Researcher: The target is a bacterial transcriptional repressor, or possibly one domain of it. The site mixes long, flexible arginines with small residues, a tyrosine and some acidic side chains, spread over helices and loops. How does a binder get a specific grip on such a surface? We start from an 84-residue minibinder.

Target: MGAGTAGTGGSWAQVASARLAEAGYRQGGARLAVIELLDGQSCTLTAQEIEDALGDSRRSVGRASVYRILDELEEVGVLTRVELGRGQAGYEPVRPEHHHHHMVCERCGRVEPFDDRALEEAIASVSSSVDFEVTGHDVTLRGLCRRCRLDAG

Starting binder: QRRAAGLSLRQMKRYTRQWAREEYDLDSREDRDELIADAEYMIKTGKFFVAGEIYVFDDPKYRGLFRRVKRFVRRIIRRLRRLN

In silico complex, binder last:
Amino acid sequence: MGAGTAGTGGSWAQVASARLAEAGYRQGGARLAVIELLDGQSCTLTAQEIEDALGDSRRSVGRASVYRILDELEEVGVLTRVELGRGQAGYEPVRPEHHHHHMVCERCGRVEPFDDRALEEAIASVSSSVDFEVTGHDVTLRGLCRRCRLDAG
Amino acid sequence: QRRAAGLSLRQMKRYTRQWAREEYDLDSREDRDELIADAEYMIKTGKFFVAGEIYVFDDPKYRGLFRRVKRFVRRIIRRLRRLN
Repeated sequence: MGAGTAGTGGSWAQVASARLAEAGYRQGGARLAVIELLDGQSCTLTAQEIEDALGDSRRSVGRASVYRILDELEEVGVLTRVELGRGQAGYEPVRPEHHHHHMVCERCGRVEPFDDRALEEAIASVSSSVDFEVTGHDVTLRGLCRRCRLDAG
Repeated sequence: QRRAAGLSLRQMKRYTRQWAREEYDLDSREDRDELIADAEYMIKTGKFFVAGEIYVFDDPKYRGLFRRVKRFVRRIIRRLRRLN
């Protein structure tokens, strides 16, 4: 459960819709469909996976609309983009209470979450020492997941 | 995703018209607005979601073709806006 949505008055979908409205984006069937799909997800999905999940709808959402809406959601800060390599990106709702980072397997594209208290403390220390208003950070570790590492050996 | 290699302006015009007719209800104001937004997104990003593919215009050698495709898409957008 996301910390920001720990306020019982707002699901991620409600927050996302509000942020889009504040940014001047109109409500619409395509936006609602994408938001409702993502609201039900806790894992990182590619645009293709999102397209596939929406493709079972009787009211289809076009491919261009999916990519556009994902960019809009990222722009307003409710969606995190994780680079998977080879030109692919994964998408995941921002849930402030579940602040975490990602490890990406460069061989298979598996995305695993991680957090680390010492890392957050180090980032906070750096953030307080710079002449810059730091409003966020992203950390992505890249390498081989356990499965791919064992298969290579 | 596909690069624009091997495409002609005629093909891109045909694919774009086909995309507009097949994916949107042009009698619906809401669908016309979505089509405009998606067409503008394609011009902005150079990614064209037509003919079941994603054609990417990121290579300078296709700059001339891209410019002409953009001009065609902008005509579609203007036509749709007049209907709204």

Modeller: Every structure and binding outcome here is computed from models of the complex, and none is measured. Each round mutates the baseline, meaning the best design so far, and is compared with it.

Researcher: Round 1 is p.Asp38Lys. In the binder's second helix, Asp38 rests against target Ala64 and Ser65, hydrogen bonds to the Ser65 side chain and backbone, and forms a salt bridge with Arg68. Does the mutation strengthen binding?

Modeller: No, predicted binding gets far weaker, and the variant has no reliable placement. Lysine cannot accept those hydrogen bonds, and it probably brings a repelling charge close to Arg68.

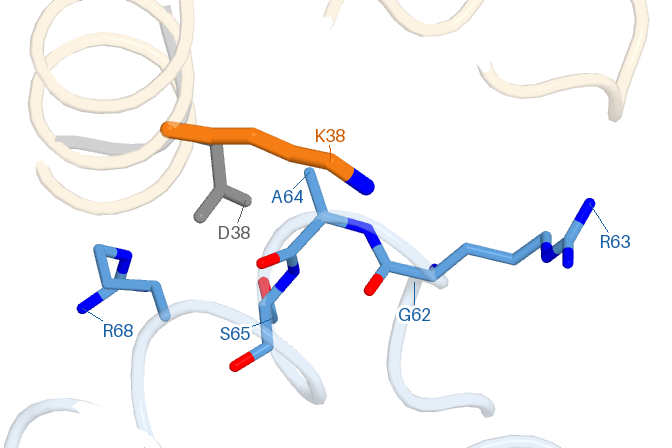
Binder p.Asp38Lys, laid onto the earlier pose near target Arg63, Ala64, Ser65 and Arg68, with the old side chain gray, the new one orange and target residues blue. These views use one predicted model apiece and draw its polar contacts as dashes; some don't hold up in repeat predictions, and the text doesn't count them.

Researcher: Round 2 is p.Glu53His, in the binder's second strand, where Glu53 only grazes target Arg63. How does it alter recognition?

Modeller: Predicted recognition is essentially unchanged. His53 makes no lasting contact, so the glutamate probably contributes little. The baseline stays.

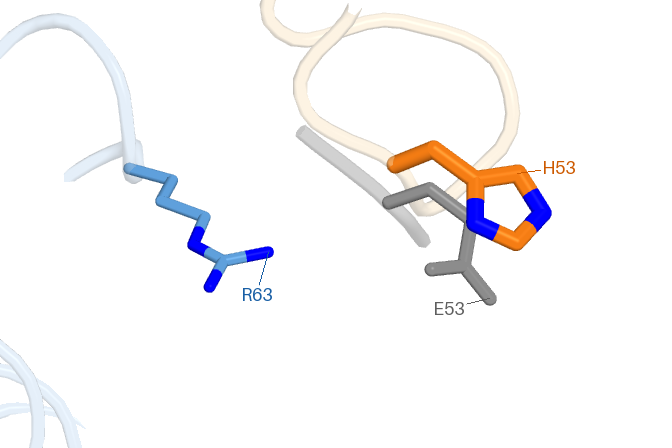
Binder p.Glu53His beside target Arg63.

Researcher: Round 3 is p.Ala4Leu + p.Thr45Asn + p.Val69Ile, in a loop, the second helix and the third helix. None of the original residues steadily touches the target. Is this variant a stronger binder?

Modeller: No, it is predicted to be weaker. The replacements make no steady contact either, although binder Met42 now leans on target Ala64. The contacts don't explain the loss, and no single mutation can be blamed.

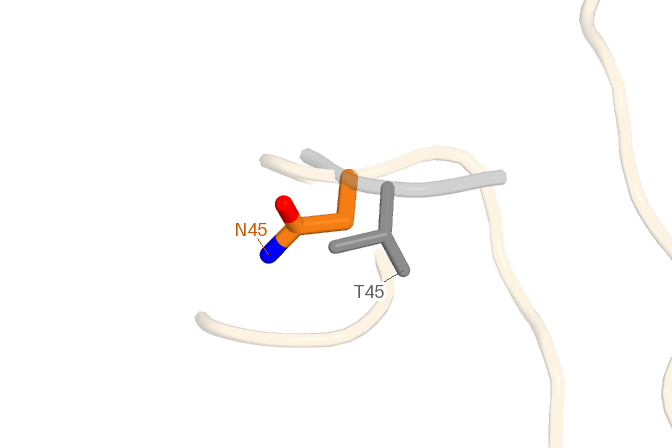
Binder p.Thr45Asn, with no target residue close enough to be drawn.

Researcher: Round 4 is p.Glu34Gly. Glu34, in the second helix, forms a salt bridge with target Arg68. What happens to binding?

Modeller: It likely goes down in the model. Gly34 hardly reaches Arg68. Losing the charge pair is the probable cause, and glycine may also loosen the helix.

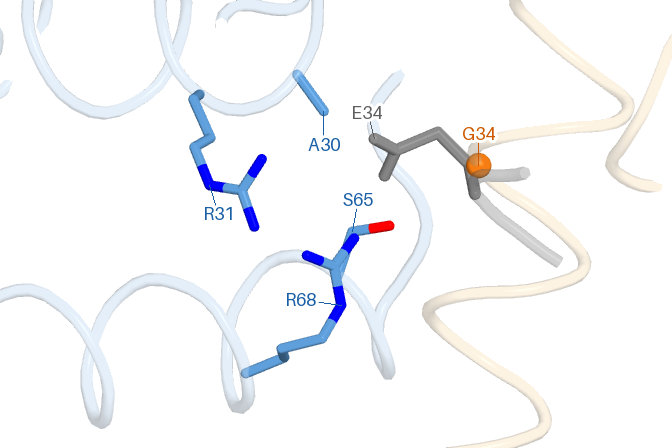
Binder p.Glu34Gly near target Ala30, Arg31, Ser65 and Arg68.

Researcher: Round 5 is p.Ala37Val. Ala37 lies against target Arg68 from the same helix. Does the variant bind less or more avidly?

Modeller: Less avidly, by prediction. Val37 still meets Arg68, but neighbouring Asp38 loses its hydrogen bond to the target's Ser65 backbone. The branched side chain may nudge the helix out of position while offering the arginine no polar partner.

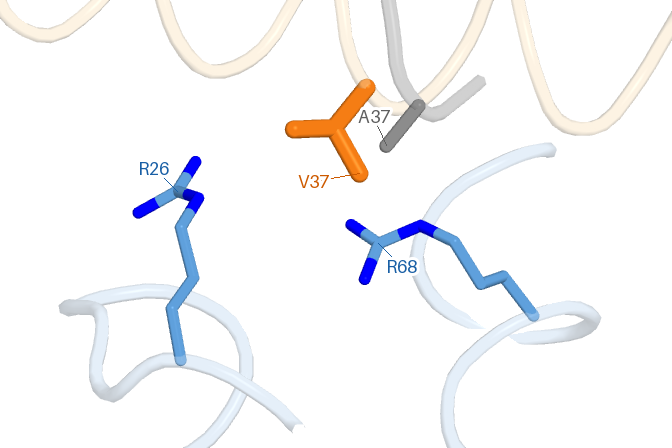
Binder p.Ala37Val near target Arg26 and Arg68.

Researcher: Round 6 is p.Tyr41Leu. Further along that helix, Tyr41 nestles against target Tyr67, Arg68 and Asp71, and hydrogen bonds to Asp71. Does the mutation strengthen binding?

Modeller: No, computed binding is far weaker, with no convincing pose. Leucine lacks both the flat ring and the hydroxyl. Either could matter, and this mutation doesn't separate them.

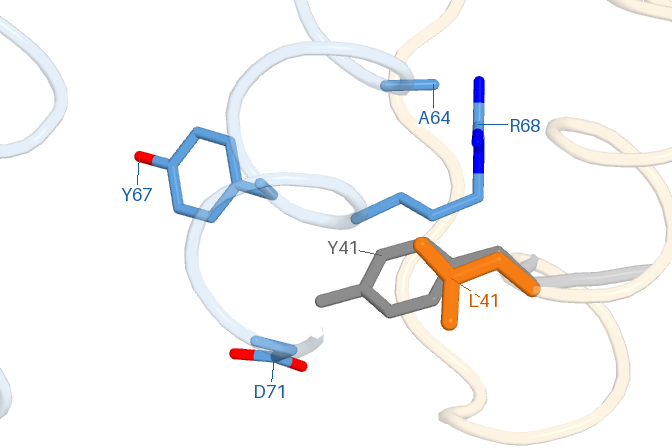
Binder p.Tyr41Leu, laid onto the earlier pose near target Ala64, Tyr67, Arg68 and Asp71.

Researcher: Round 7 is p.Glu30His + p.Asp38Asn + p.Phe49Gln. Binder Glu30, in the second helix, hydrogen bonds to the backbone of target Gly29. Asp38 holds Ser65 and Arg68, and Phe49, in the first strand, covers Arg63, Ala64 and Tyr67. How does recognition change?

Modeller: Predicted recognition worsens sharply, and the binder finds no dependable position. Removing negative charge and an aromatic surface together could account for that, but their shares are unknown.

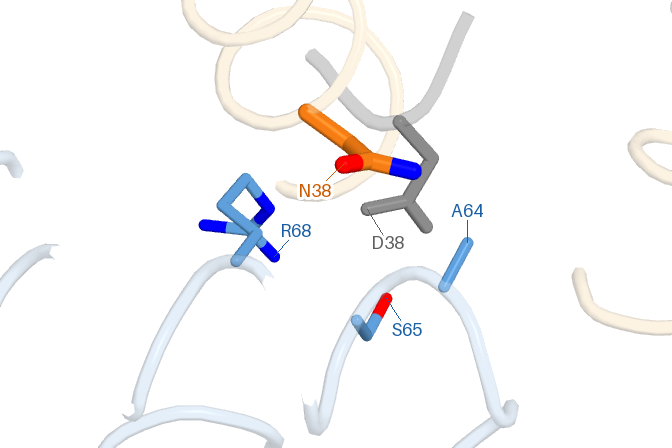
Binder p.Asp38Asn near target Ala64, Ser65 and Arg68.

Researcher: Round 8 is p.Tyr24Thr + p.Tyr41Phe + p.Phe49His. Tyr24, in a binder loop, just brushes target Ser65. Tyr41 bonds to Asp71, and Phe49 lies over Arg63, Ala64 and Tyr67. Is this a stronger binder?

Modeller: No, it is predicted to be far weaker, and its placement is uncertain. Phe41 keeps the ring but cannot hydrogen bond to Asp71. That may hint at a role for the hydroxyl, though the other mutations could equally be responsible.

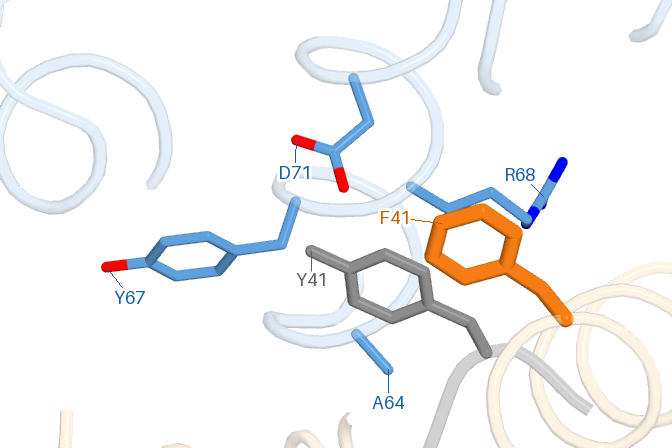
Binder p.Tyr41Phe near target Ala64, Tyr67, Arg68 and Asp71.

Researcher: Round 9 is p.Glu23Tyr + p.Phe49His + p.Gly52Ala. In the binder's loops, Glu23 skims target Gly62 and Arg63, and Gly52 skims Arg63. Phe49 sits on its patch around Ala64. What happens to binding?

Modeller: It likely drops a long way in the model. Yet Tyr23 settles against Gly62, His49 keeps the phenylalanine's partners, and Ala52 still skims Arg63, so the contacts don't account for it. Perhaps histidine is too polar for the patch, or the loop needs glycine's flexibility.

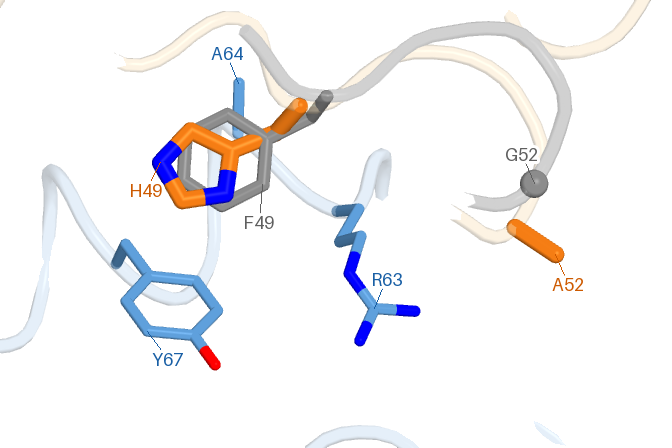
Binder p.Phe49His + p.Gly52Ala near target Arg63, Ala64 and Tyr67.

Researcher: Round 10 is p.Glu30Asp + p.Asp31Asn + p.Glu34Asp, all in the second helix. Binder Glu30 bonds to the target's Gly29 backbone, Asp31 has no steady partner, and Glu34 pairs with Arg68. Is binding less or more avid?

Modeller: More avid, by prediction, and this becomes the baseline. Asp30 and Asp34 keep the old contacts and both add salt bridges to target Arg59, to which Asn31 also hydrogen bonds. In the binder's loop, Glu23 now meets Gly62 and bonds to the Arg63 backbone, while Tyr24 rests on Val61. The shorter acids may let the target's loop sit closer, but the credit belongs to the whole set.

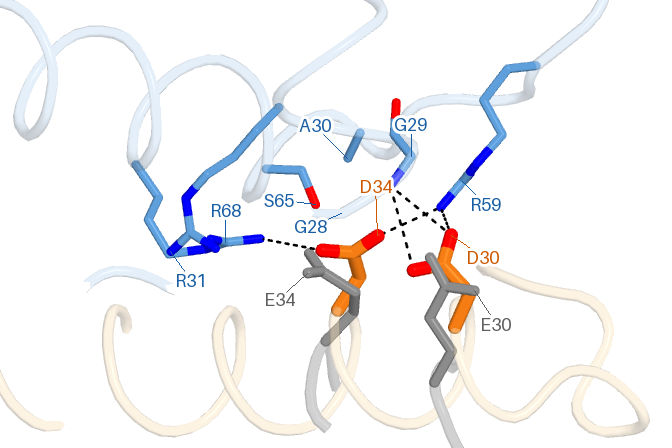
Binder p.Glu30Asp + p.Glu34Asp near target Gly29, Ala30, Arg31, Arg59, Ser65 and Arg68.

Researcher: Round 11 is p.Ala37Glu, on that new baseline. Ala37 touches only target Arg68. Does the mutation strengthen binding?

Modeller: Yes, it strengthens predicted binding and is carried forward. Glu37 still lies along Arg68 and forms salt bridges with target Arg26, Arg31 and Arg68. Binder Asp30 and Asp34 now pair with Arg26 too. Unlike valine, glutamate can reach into the arginine cluster with an opposite charge, which apparently outweighs having the target's Glu72 nearby.

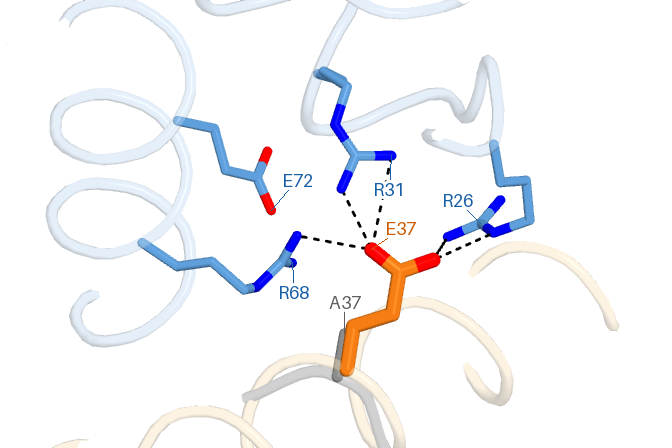
Binder p.Ala37Glu among target Arg26, Arg31, Arg68 and Glu72.

Researcher: Round 12 is p.Glu23Arg + p.Asp34Glu + p.Glu37Ala. Binder Glu23 contacts target Gly62 and the Arg63 backbone. Asp34 pairs with Arg26, Arg59 and Arg68 and bonds to the Ala30 backbone, while Glu37 bridges Arg26, Arg31 and Arg68. How is recognition altered?

Modeller: Modelled recognition worsens greatly. Arg23 has no stable partner, and Glu34 and Ala37 keep only Arg68. Binder Tyr24 loses its hold on Val61, Gly62 and Ser65, though Asp33 picks up Arg26. Undoing the favorable Glu37 probably explains part of the drop, and the longer acid at 34 or the positive charge at 23 may add to it.

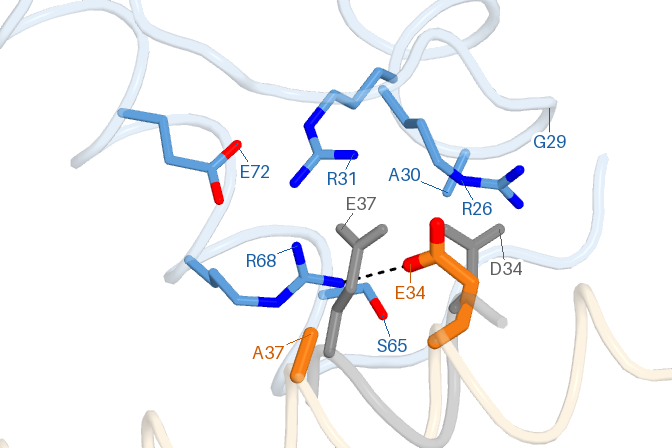
Binder p.Asp34Glu + p.Glu37Ala near target Arg26, Ala30, Arg31, Arg68 and Glu72.

Researcher: Round 13 is p.Asp30Arg + p.Asp34Asn + p.Asp38Asn. Between them, these binder aspartates pair with target Arg26, Arg59 and Arg68, touch Gly28 and Ala64, and hydrogen bond to Gly29, Ala30 and Ser65. Is the variant stronger than the baseline?

Modeller: No, the prediction is far weaker. Arg30 makes no lasting contact. Asn34 and Asn38 both hydrogen bond to Ser65 and Arg68, and Asn38 still touches Ala64, but the salt bridges from these positions are gone. Binder Glu23 and Tyr24 lose loop contacts too. Taken together, this suggests that neutral hydrogen bonds cannot make up for so much lost negative charge.

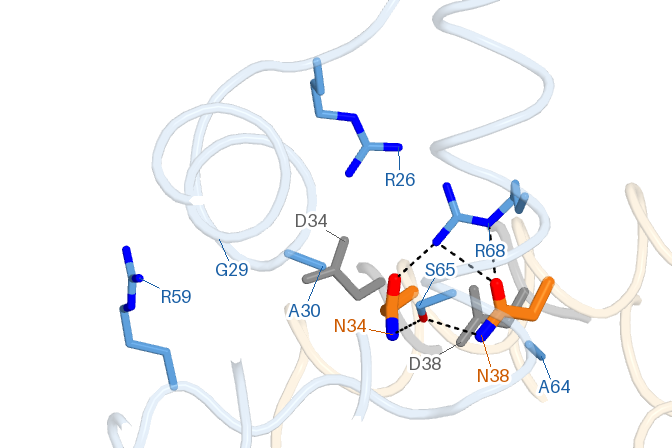
Binder p.Asp34Asn + p.Asp38Asn near target Arg26, Arg59, Ala64, Ser65 and Arg68.

Researcher: Round 14 is p.Glu23Ala. Glu23 lies against target Gly62 and hydrogen bonds to the Arg63 backbone. What happens to binding?

Modeller: It likely stays put in the model, and the baseline is kept. Ala23 has no steady contact, so those interactions seem dispensable. A hydrogen bond at the rim may gain little over one made with water.

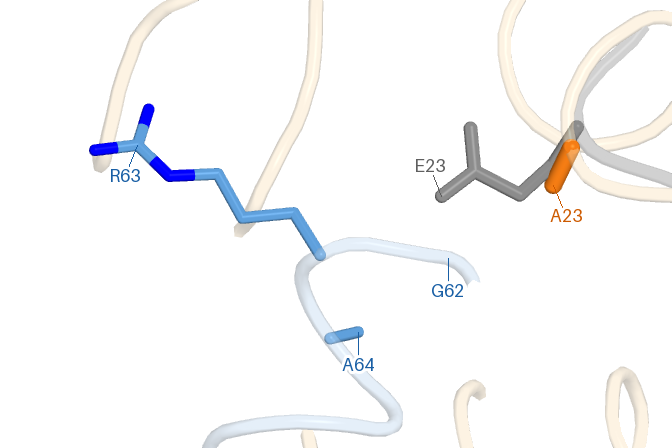
Binder p.Glu23Ala near target Gly62, Arg63 and Ala64.

Researcher: Round 15 is p.Glu37Val. Glu37 forms salt bridges with target Arg26, Arg31 and Arg68, close to Glu72. Does the variant bind less or more avidly?

Modeller: Much less avidly, as computed, and without a trustworthy pose. Valine already fares worse than alanine here, and now it also removes a well-placed charge. Position 37 seems to need an acid with reach, whereas hydrophobic bulk near the backbone is unhelpful.

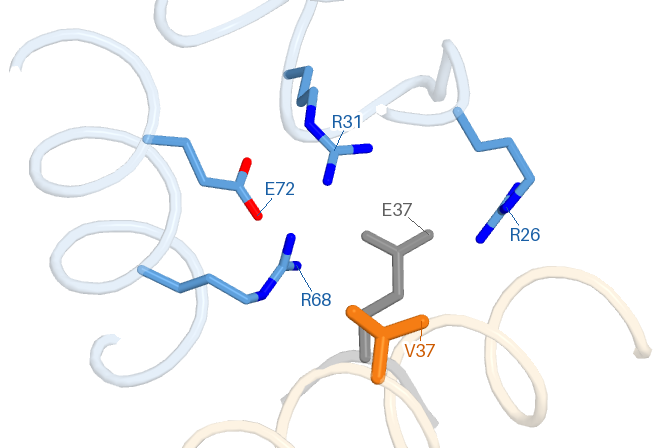
Binder p.Glu37Val near target Arg26, Arg31, Arg68 and Glu72.

Researcher: Round 16 is p.Ile54Met. In the binder's second strand, Ile54 leans on target Arg63. Does the mutation strengthen binding?

Modeller: No, predicted binding stays about the same, so Ile54 remains. Met54 makes only glancing contact with Arg63, which suggests that close packing here is not critical.

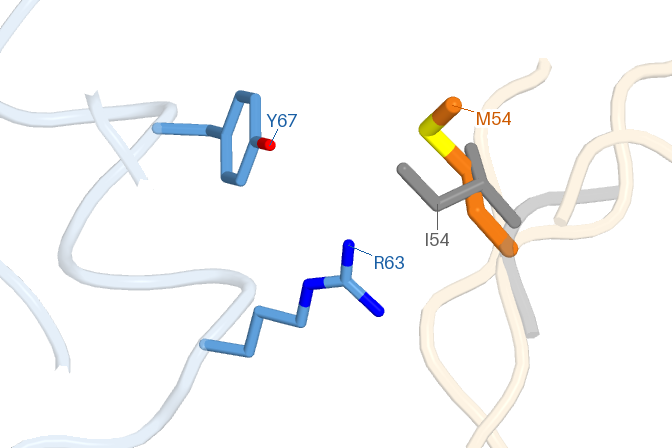
Binder p.Ile54Met near target Arg63 and Tyr67.

Researcher: Round 17 is p.Tyr24Phe + p.Asp38Asn + p.Tyr41Met. Binder Tyr24 rests on target Val61 and hydrogen bonds to Ser65 and the Gly62 backbone. Asp38 holds Ser65 and Arg68, and Tyr41 lies against Tyr67 and Arg68 while bonding to Asp71. How does recognition change?

Modeller: Predicted recognition worsens severely, and no pose is well defined. The variant loses both tyrosine hydroxyls, a ring and the charge at 38. That fits the earlier losses at 38 and 41, but leaves Tyr24's own contribution unresolved.

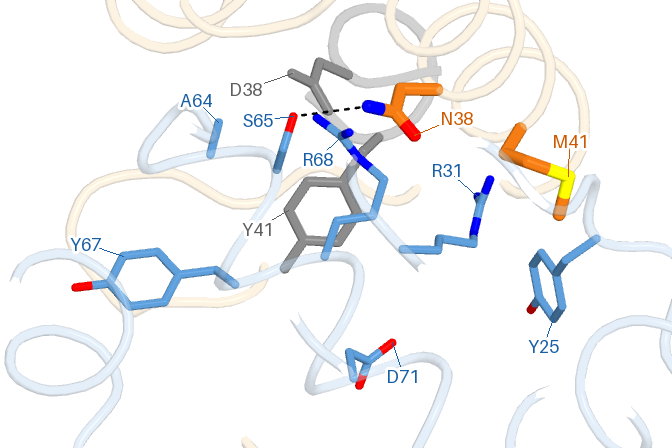
Binder p.Asp38Asn + p.Tyr41Met near target Ala64, Ser65, Tyr67, Arg68 and Asp71.

Researcher: Which design comes out best overall?

Modeller: The round 11 design, which carries p.Glu30Asp + p.Asp31Asn + p.Glu34Asp + p.Ala37Glu. It is predicted to bind far better than the start, with a confidently modelled interface.

Final binder: QRRAAGLSLRQMKRYTRQWAREEYDLDSRDNRDDLIEDAEYMIKTGKFFVAGEIYVFDDPKYRGLFRRVKRFVRRIIRRLRRLN

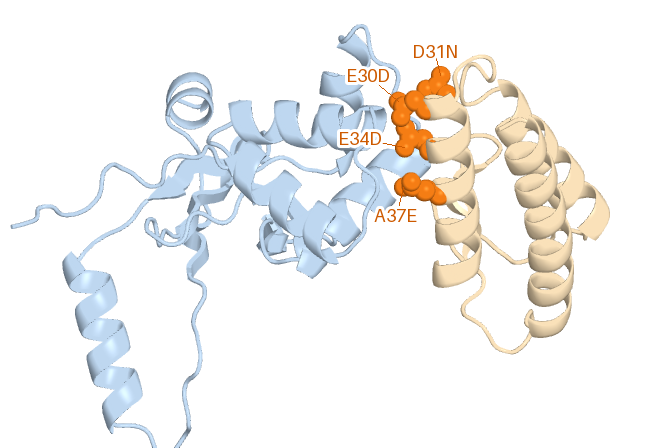
The whole final complex, with the target pale blue, the binder pale orange and the side chains that differ from the start as orange spheres.

Researcher: So what does this target want from a binder?

Modeller: The predictions favor an acidic helix face laid against target Arg26, Arg31, Arg59 and Arg68. On the binder, that means aspartate at 38, which also grips Ser65, glutamate at 37, and an acid at 34. Asp30, Asn31 and Asp34 are favored as a set.

Beside those charges, the models favor Tyr41, whose ring meets target Tyr67 and whose hydroxyl can bond to Asp71. Binder Phe49 and Tyr24 are worth keeping, although neither is changed alone. Positions 23, 53 and 54 tolerate alanine, histidine and methionine respectively, with no predicted gain.

The predictions argue against lysine at 38, glycine at 34, valine at 37 and leucine at 41, and more broadly against neutralising or reversing the charge of the helix that faces the arginines.